Scientist: The target is the Hpt domain-containing protein from Vibrio mytili: MADVYIEAMEADVALLTENLANLPSLLPVLHRLKGSAAQIGIDSIHRSALYAEAAGKSGASSYQQTVTSLIEEVKQSIVDVKTWKNNTTNTNSSTKLYSYKVEHRAPFCLRN
The starting binder is a 76-residue minibinder: SREELVRKVYEFFGKYEKGEYEVSFEEAKEESVEFVRENLGDEYAEEFRKVANVLDEDEYEGLATTAMFLLRMALN

A model of the two together, with the target as the first chain:
């Protein structure tokens, strides 16, 4: 459901933001987000969380940049879901539900 | 070319995305390190190995995901 998604993702955004400089506290949040994004089917967030967790655990220099980008991705997904929810409750939004799911269940590919 | 490199990465790592593999995770990791070395160079191969070493042993898709993020960095 949209409300459950929004609530969970807003909590995760807050935790990621608060712990960006505290890797031991950051890693459990990334692990949980990796699992929840996979379960929901939002591939881009799943893959970003997977890489961010691994990069952080390995000491790879890119992990903070990846987490910062991930935060922005999750924030945008919250905006998108809120927009979808408003359209569903206010208008004939059945066709927009399909469009949202397609846009956020992208197949394996590299964006450039 | 950029398009050819992206296709090579997709073709190589596609098997790990689809569950179409017969090798152990450690073998898959070593094959992936050498693929990255051959196509992106030594520095990216060592970075790949570093990240891949902390993946869970059943996270074959993690090899593909790691390669995609490193490819994105290499193409920038």
């Amino acid at each position: 459901m949209a409300d459950v998604y929004i609530e969970a993702m807003e909590a995760d955004v807050a935790l990621l933001t608060e712990n960006l400089a505290n890797l031991p506290s950051l890693l459990p949040v990334l692990h949980r987000l990796k699992g929840s994004a996979a379960q929901i089917g939002i591939d881009s967030i799943h893959r970003s969380a997977l890489y961010a967790e691994a990069a952080g655990k390995s000491g790879a220099s890119s992990y903070q940049q990846t987490v910062t980008s991930l935060i922005e991705e999750v924030k945008q997904s919250i905006v998108d879901v809120k927009t979808w929810k408003n359209n569903t409750t206010n208008t004939n939004s059945s066709t927009k539900l399909y469009s949202y799911k397609v846009e956020h269940r992208a197949p394996f590919c590299l964006r450039n | 070319s950029r398009e050819e490199l992206v296709r090579k990465v997709y073709e190589f790592f596609g098997k790990y995305e689809k569950g179409e593999y017969e090798v152990s995770f450690e073998e898959a990791k070593e094959e992936s390190v050498e693929f990255v070395r051959e196509n992106l160079g030594d520095e990216y191969a060592e970075e790949f190995r570093k990240v891949a070493n902390v993946l869970d042993e059943d996270e074959y898709e993690g090899l593909a995901t790691t390669a995609m993020f490193l490819l994105r960095m290499a193409l920038n």
Where do they meet?

Colleague: Binder helices 1, 3 and 4 face a helical stretch of the target from His46 to Ser58, along with its Lys34 and the tail around Phe108 and Leu110. Every structure and outcome here is a computer prediction of binding, not a measurement.

Scientist: What do p.Glu61Phe and p.Thr66Ile do in helix 4?

Colleague: The model finds this variant more likely to bind, so it becomes the template, the design each later variant builds on and is compared with. Phe61 trades a hydrogen bond to target His46 for packing against His46, Arg47 and Leu50. Ile66 touches target Tyr51, as threonine did. Extra nonpolar contact may help, though neither mutation is isolated.

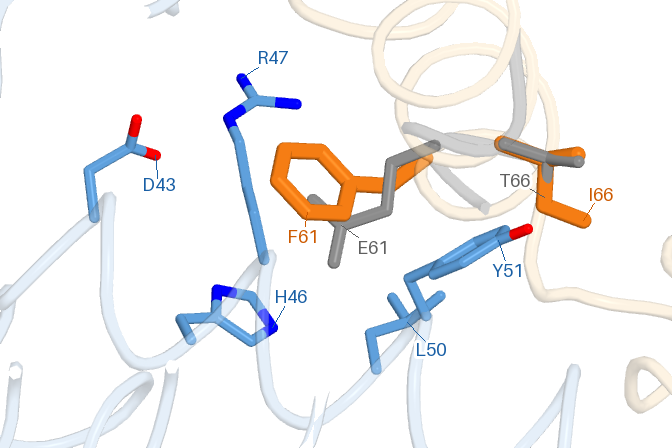
Mutations p.Glu61Phe and p.Thr66Ile near target His46, Arg47, Leu50 and Tyr51, with old side chains gray, new ones orange and target residues blue. Only one of the repeated predictions is pictured each time, with dashes for its possible hydrogen bonds; only those that persist from model to model count as bonds in the text.

Scientist: What about p.Val54Ser with p.Thr65Leu?

Colleague: Binding becomes far less likely, by the model, which cannot place the binder confidently. In the template, Val54 in helix 3 rests on target Ala54, Lys57 and Ser58, while Thr65 in helix 4 touches target Leu50 and hydrogen-bonds to Arg47. Serine may offer too little packing, or leucine too much bulk.

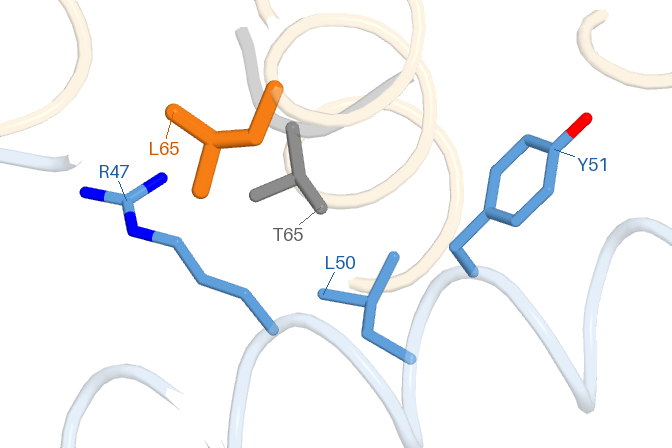
Mutation p.Thr65Leu laid onto the earlier design's pose, beside target Arg47, Leu50 and Tyr51.

Scientist: And p.Phe61Glu, p.Met68Phe and p.Phe69Glu together?

Colleague: That variant is predicted to be much less likely to bind. Glu61 has no stable contact, and position 68 moves from target Phe108 to Arg47. Phe69 covered target Arg47, Ser48, Tyr51 and Phe108, whereas Glu69 reaches only Tyr51. Losing two aromatic anchors from helix 4 probably outweighs the new ring.

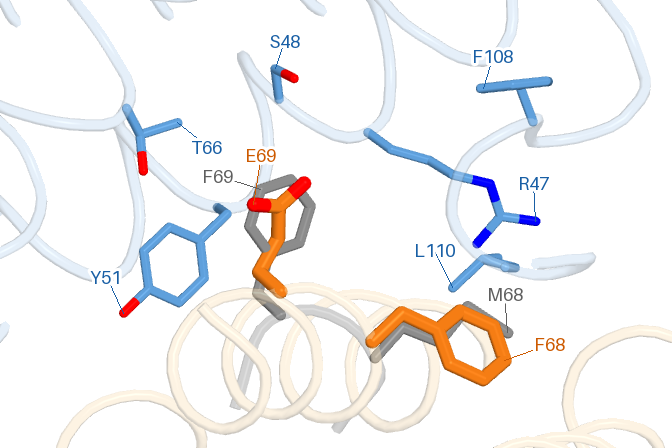
Mutations p.Phe69Glu and p.Met68Phe near target Arg47, Tyr51 and Phe108.

Scientist: How does p.Arg72Lys fare?

Colleague: It is about as likely to bind, by the model, and the template stays. Both side chains reach from helix 4 to target Arg111. Lysine adds a hydrogen bond to that residue's backbone but brings like charges close, and binder Val6 loses target Leu110. These effects may cancel.

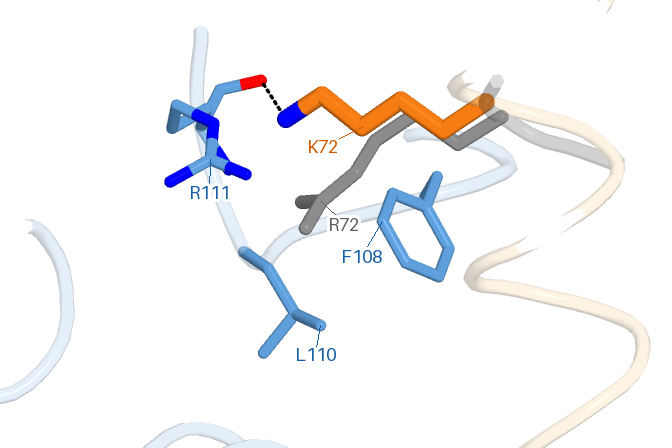
Mutation p.Arg72Lys beside target Phe108, Leu110 and Arg111.

Scientist: What happens with p.Ile66Phe and p.Leu71Ala?

Colleague: The predicted chance of binding falls sharply. Phe66 adds target Leu50 and Ala54 to its Tyr51 contact, but shortening residue 71 removes its hold on target Leu110. The lost packing could be responsible, or the ring may crowd the site.

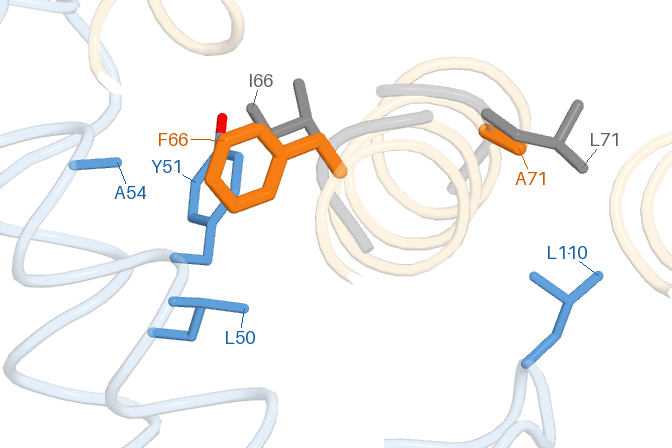
Mutations p.Ile66Phe and p.Leu71Ala with target Leu50, Tyr51, Ala54 and Leu110.

Scientist: And p.Phe69Glu alone?

Colleague: By the model, it is less likely to bind. Glutamate keeps target Tyr51 but gives up Arg47, Ser48 and Phe108. This isolates position 69, and suggests that a broad nonpolar ring suits the patch better than a negative charge, even near an arginine.

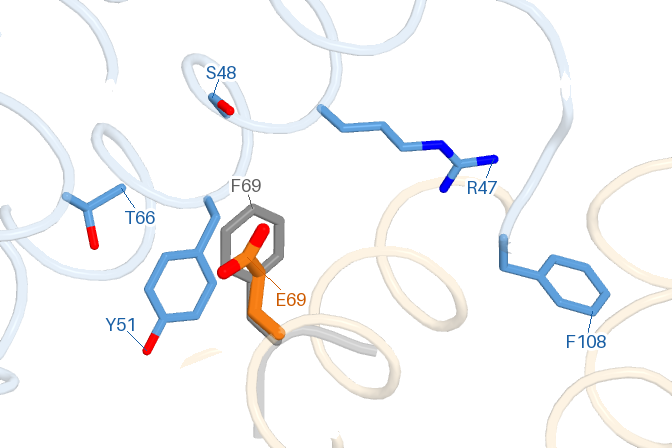
Mutation p.Phe69Glu among target Arg47, Ser48, Tyr51 and Phe108.

Scientist: What of p.Met68Val, p.Phe69Lys and p.Asn76Ser?

Colleague: The model rates this variant less likely to bind. Val68 keeps target Phe108 and adds Leu110, while Ser76, at the binder's end, loses a faint touch on target Arg111 and Asn112. Lys69 hydrogen-bonds to target Ser48 and keeps Tyr51, but misses Arg47 and Phe108. The absent ring is again a plausible cause.

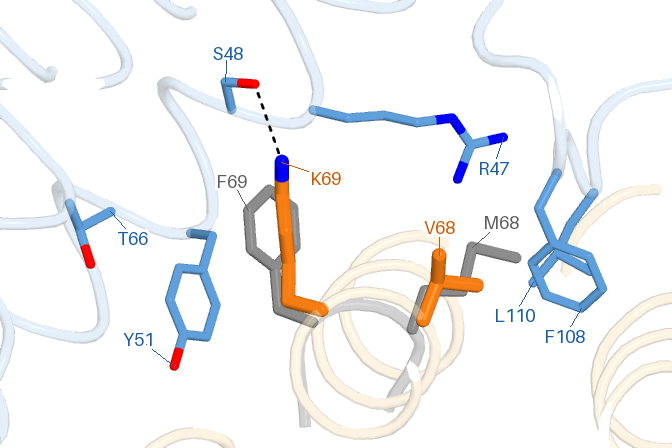
Mutations p.Phe69Lys and p.Met68Val near target Ser48, Tyr51, Phe108 and Leu110.

Scientist: What does p.Thr65Glu do?

Colleague: It leaves the binder far less likely to bind, by the model, with no reliable placement. One might expect glutamate to pair with target Arg47, but threonine also nestles against Leu50. A longer, charged side chain probably fits that space poorly.

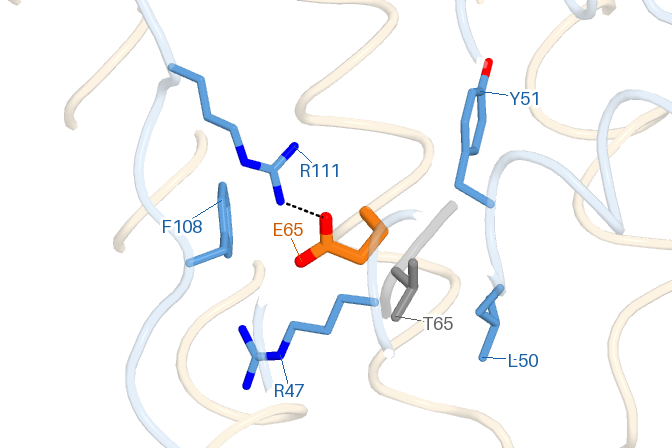
Mutation p.Thr65Glu near target Arg47, Leu50 and Tyr51.

Scientist: And p.Tyr10Met with p.Thr65Tyr?

Colleague: Predicted binding is much less likely, and the arrangement of the chains is uncertain. Tyr10 in helix 1 lay against target Phe108, so its replacement may matter. Still, leucine, glutamate and tyrosine at binder position 65 all accompany this uncertainty, suggesting limited room there.

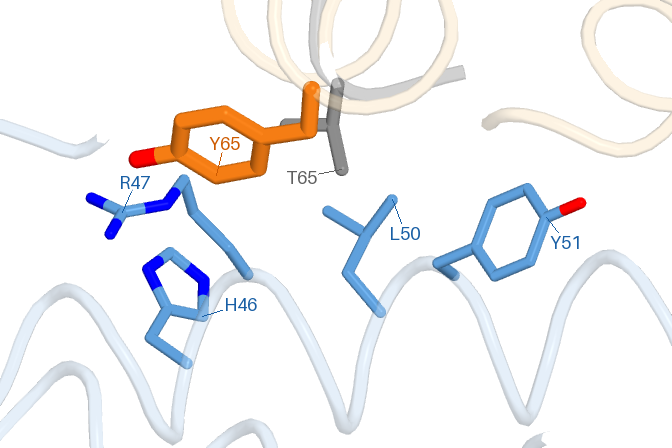
Mutation p.Thr65Tyr near target His46, Arg47, Leu50 and Tyr51.

Scientist: How about p.Val51Thr and p.Gly62Gln?

Colleague: The pair is far less likely to bind, according to the model, which finds no convincing complex. In the template, Val51 in helix 3 touches target Ala54, and Gly62 in helix 4 just grazes target Leu50. Threonine adds polarity to a nonpolar contact, and glutamine may need space that glycine left free. Either could hurt.

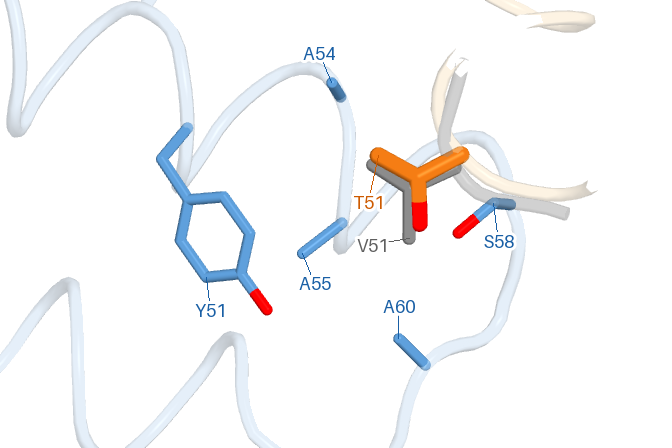
Mutation p.Val51Thr laid onto the earlier design's pose, near target Tyr51, Ala54 and Ala55.

Scientist: What comes of p.Met68Gln?

Colleague: It is more likely to bind, by the model, and becomes the template. Methionine lay against target Phe108, whereas glutamine hydrogen-bonds to target Arg47. Binder Tyr10 and Leu71 also pick up target Cys109. The amide seems a good partner for the arginine, though the added tail contacts may contribute.

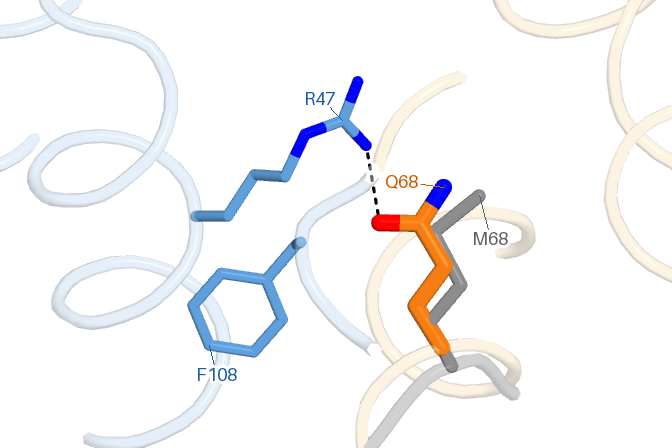
Mutation p.Met68Gln with target Arg47 and Phe108.

Scientist: And p.Gln68Asn, p.Phe69Met and p.Leu70Ala?

Colleague: The model makes binding much less likely. The shorter Asn68 leaves target Arg47, hydrogen-bonding to the backbone of Phe108 and touching Cys109 and Leu110. Met69 retains only target Tyr51, which Ala70 no longer brushes. Binder Phe61 also loses Arg47, so new tail contacts apparently cannot offset a looser hold on the target helix.

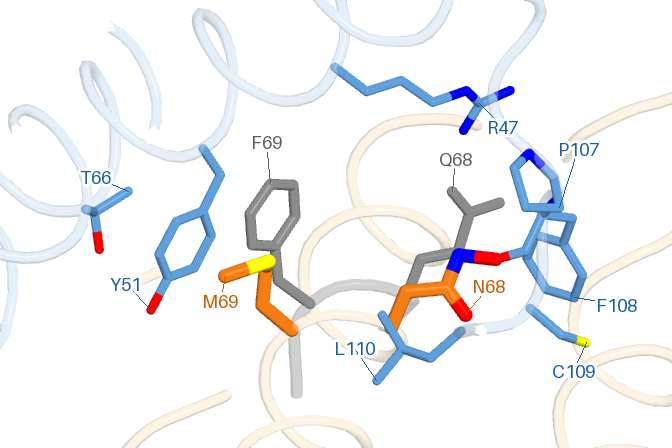
Mutations p.Phe69Met and p.Gln68Asn near target Arg47, Tyr51, Phe108 and Leu110.

Scientist: What about p.Glu17His with p.Phe69Trp?

Colleague: This variant is far less likely to bind in the prediction. In helix 1, His17 replaces a salt bridge to target Arg47 with a hydrogen bond. Trp69 keeps target Ser48 and Tyr51 and reaches Thr66, but loses Arg47 and Phe108. Both mutations plausibly loosen the grip on that arginine.

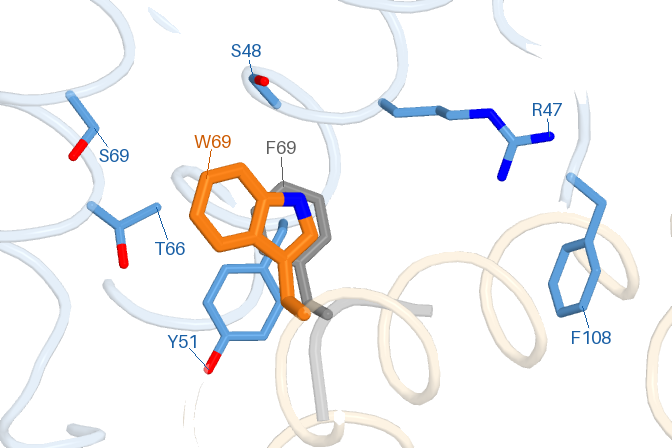
Mutation p.Phe69Trp among target Arg47, Ser48, Tyr51 and Thr66.

Scientist: How do p.Val51His, p.Glu59Asp and p.Phe61Leu fare?

Colleague: Together they greatly lower the modelled likelihood of binding. His51 extends from target Ala54 to Tyr51 and Ala55. However, the shorter Asp59, in the loop before helix 4, loses the salt bridge to target Lys34, and Leu61 only skims target His46 and Arg47. Reach may matter at both positions.

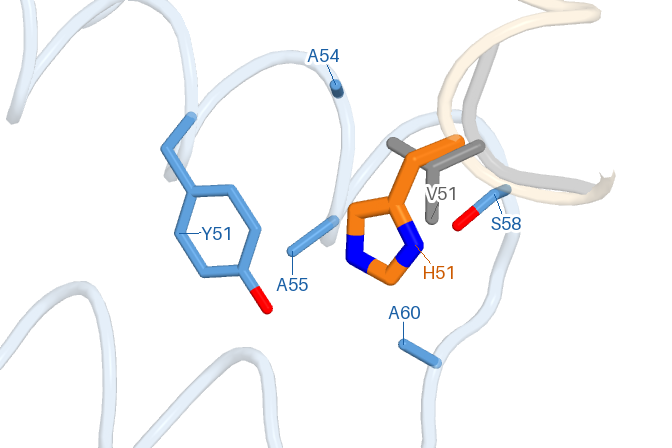
Mutation p.Val51His beside target Tyr51, Ala54 and Ala55.

Scientist: And p.Leu55His, p.Gln68Leu and p.Leu70Gln?

Colleague: Binding is far less likely, by the model, and no trustworthy pose emerges. Leucine at 68 cannot form glutamine's hydrogen bond to target Arg47. In the template, Leu55 in the loop only grazes target Leu50 and Ala54, and Leu70 grazes Tyr51. Making them polar might disturb the binder's own packing, but the cause is unresolved.

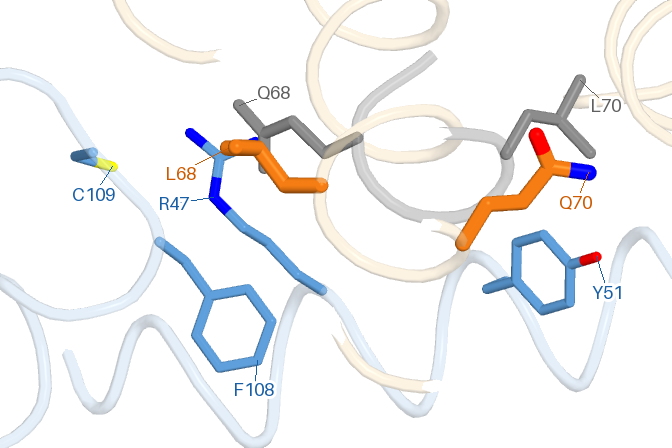
Mutations p.Gln68Leu and p.Leu70Gln near target Arg47, Tyr51 and Phe108.

Scientist: What do p.Tyr10Glu, p.Val54Ala and p.Thr65Val do?

Colleague: By the model, this variant is more likely to bind, making it the template. Glu10 touches target Phe108, giving up tyrosine's backbone hydrogen bond there and its contacts with Pro107 and Cys109. Binder Ala54 keeps valine's contacts and adds a backbone hydrogen bond to target Lys57, while binder Asp56 gains a salt bridge to target Lys34. Val65, similar in size to threonine, still packs against target Arg47 and Leu50 without the hydrogen bond. A closer fit may explain the gain, but no single mutation can take credit.

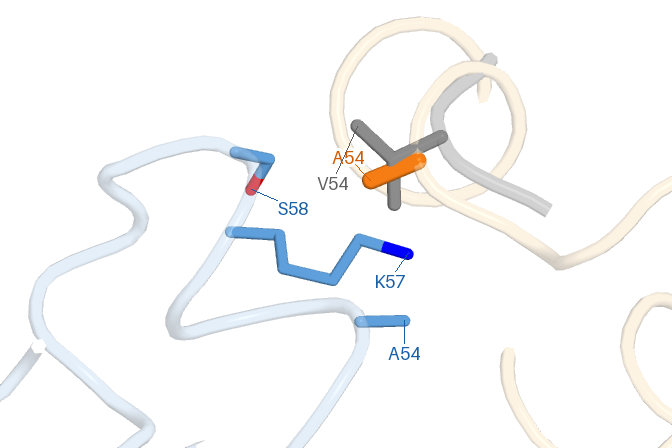
Mutation p.Val54Ala against target Ala54, Lys57 and Ser58.

Scientist: And p.Glu17Tyr with p.Ile66Met?

Colleague: The model judges it much less likely to bind. Tyr17 still touches target Phe108, but a hydrogen bond replaces the salt bridge to Arg47. Met66 stays on target Tyr51, though binder Met73 loses it. As with histidine at 17, the missing negative charge is a suspect, but neither variant isolates it.

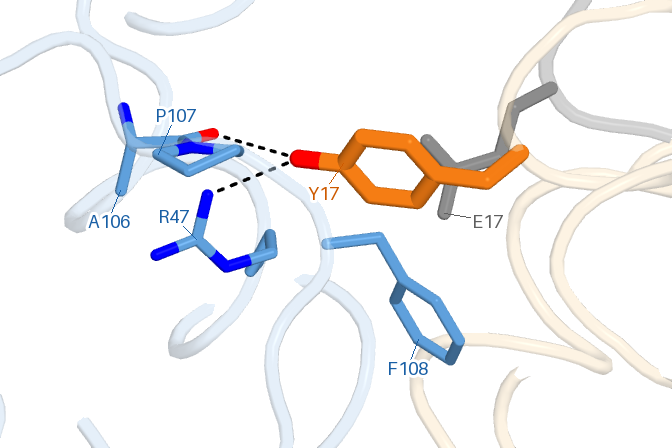
Mutation p.Glu17Tyr near target Arg47, Pro107 and Phe108.

Scientist: Which design comes out best overall?

Colleague: The one carrying p.Tyr10Glu, p.Val54Ala, p.Glu61Phe, p.Thr65Val, p.Thr66Ile and p.Met68Gln. By the model, it is far more likely to bind than the start, with a confidently predicted interface.
Its sequence is: SREELVRKVEEFFGKYEKGEYEVSFEEAKEESVEFVRENLGDEYAEEFRKVANALDEDEYFGLAVIAQFLLRMALN

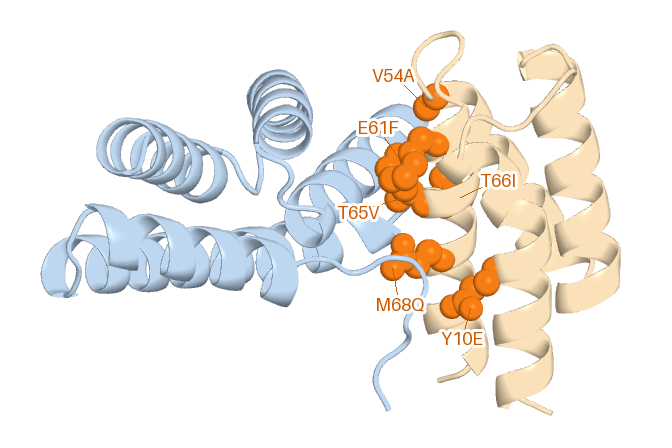
The final complex, with the target pale blue, the binder pale orange and side chains that differ from the start as orange spheres.

Scientist: What does this target want from a binder?

Colleague: The predictions favor surrounding target Arg47 with a salt bridge from binder Glu17, a hydrogen bond from Gln68, and packing from Phe61, Phe69 and a compact valine or threonine at 65. Binder Ile66 and Val51 supply nonpolar contact around target Tyr51 and Ala54, and alanine suits binder position 54. Binder Asp56 and Glu59 pair with target Lys34, while helix 1 and Leu71 hold the tail at Phe108 and Leu110.

The clearest things to avoid, by the model, are longer side chains at binder position 65 and replacing Phe69. With less certainty, since those mutations come in combinations, the predictions also discourage removing the charge at 17, shortening 59 or 71, and adding bulk at 62 or 66.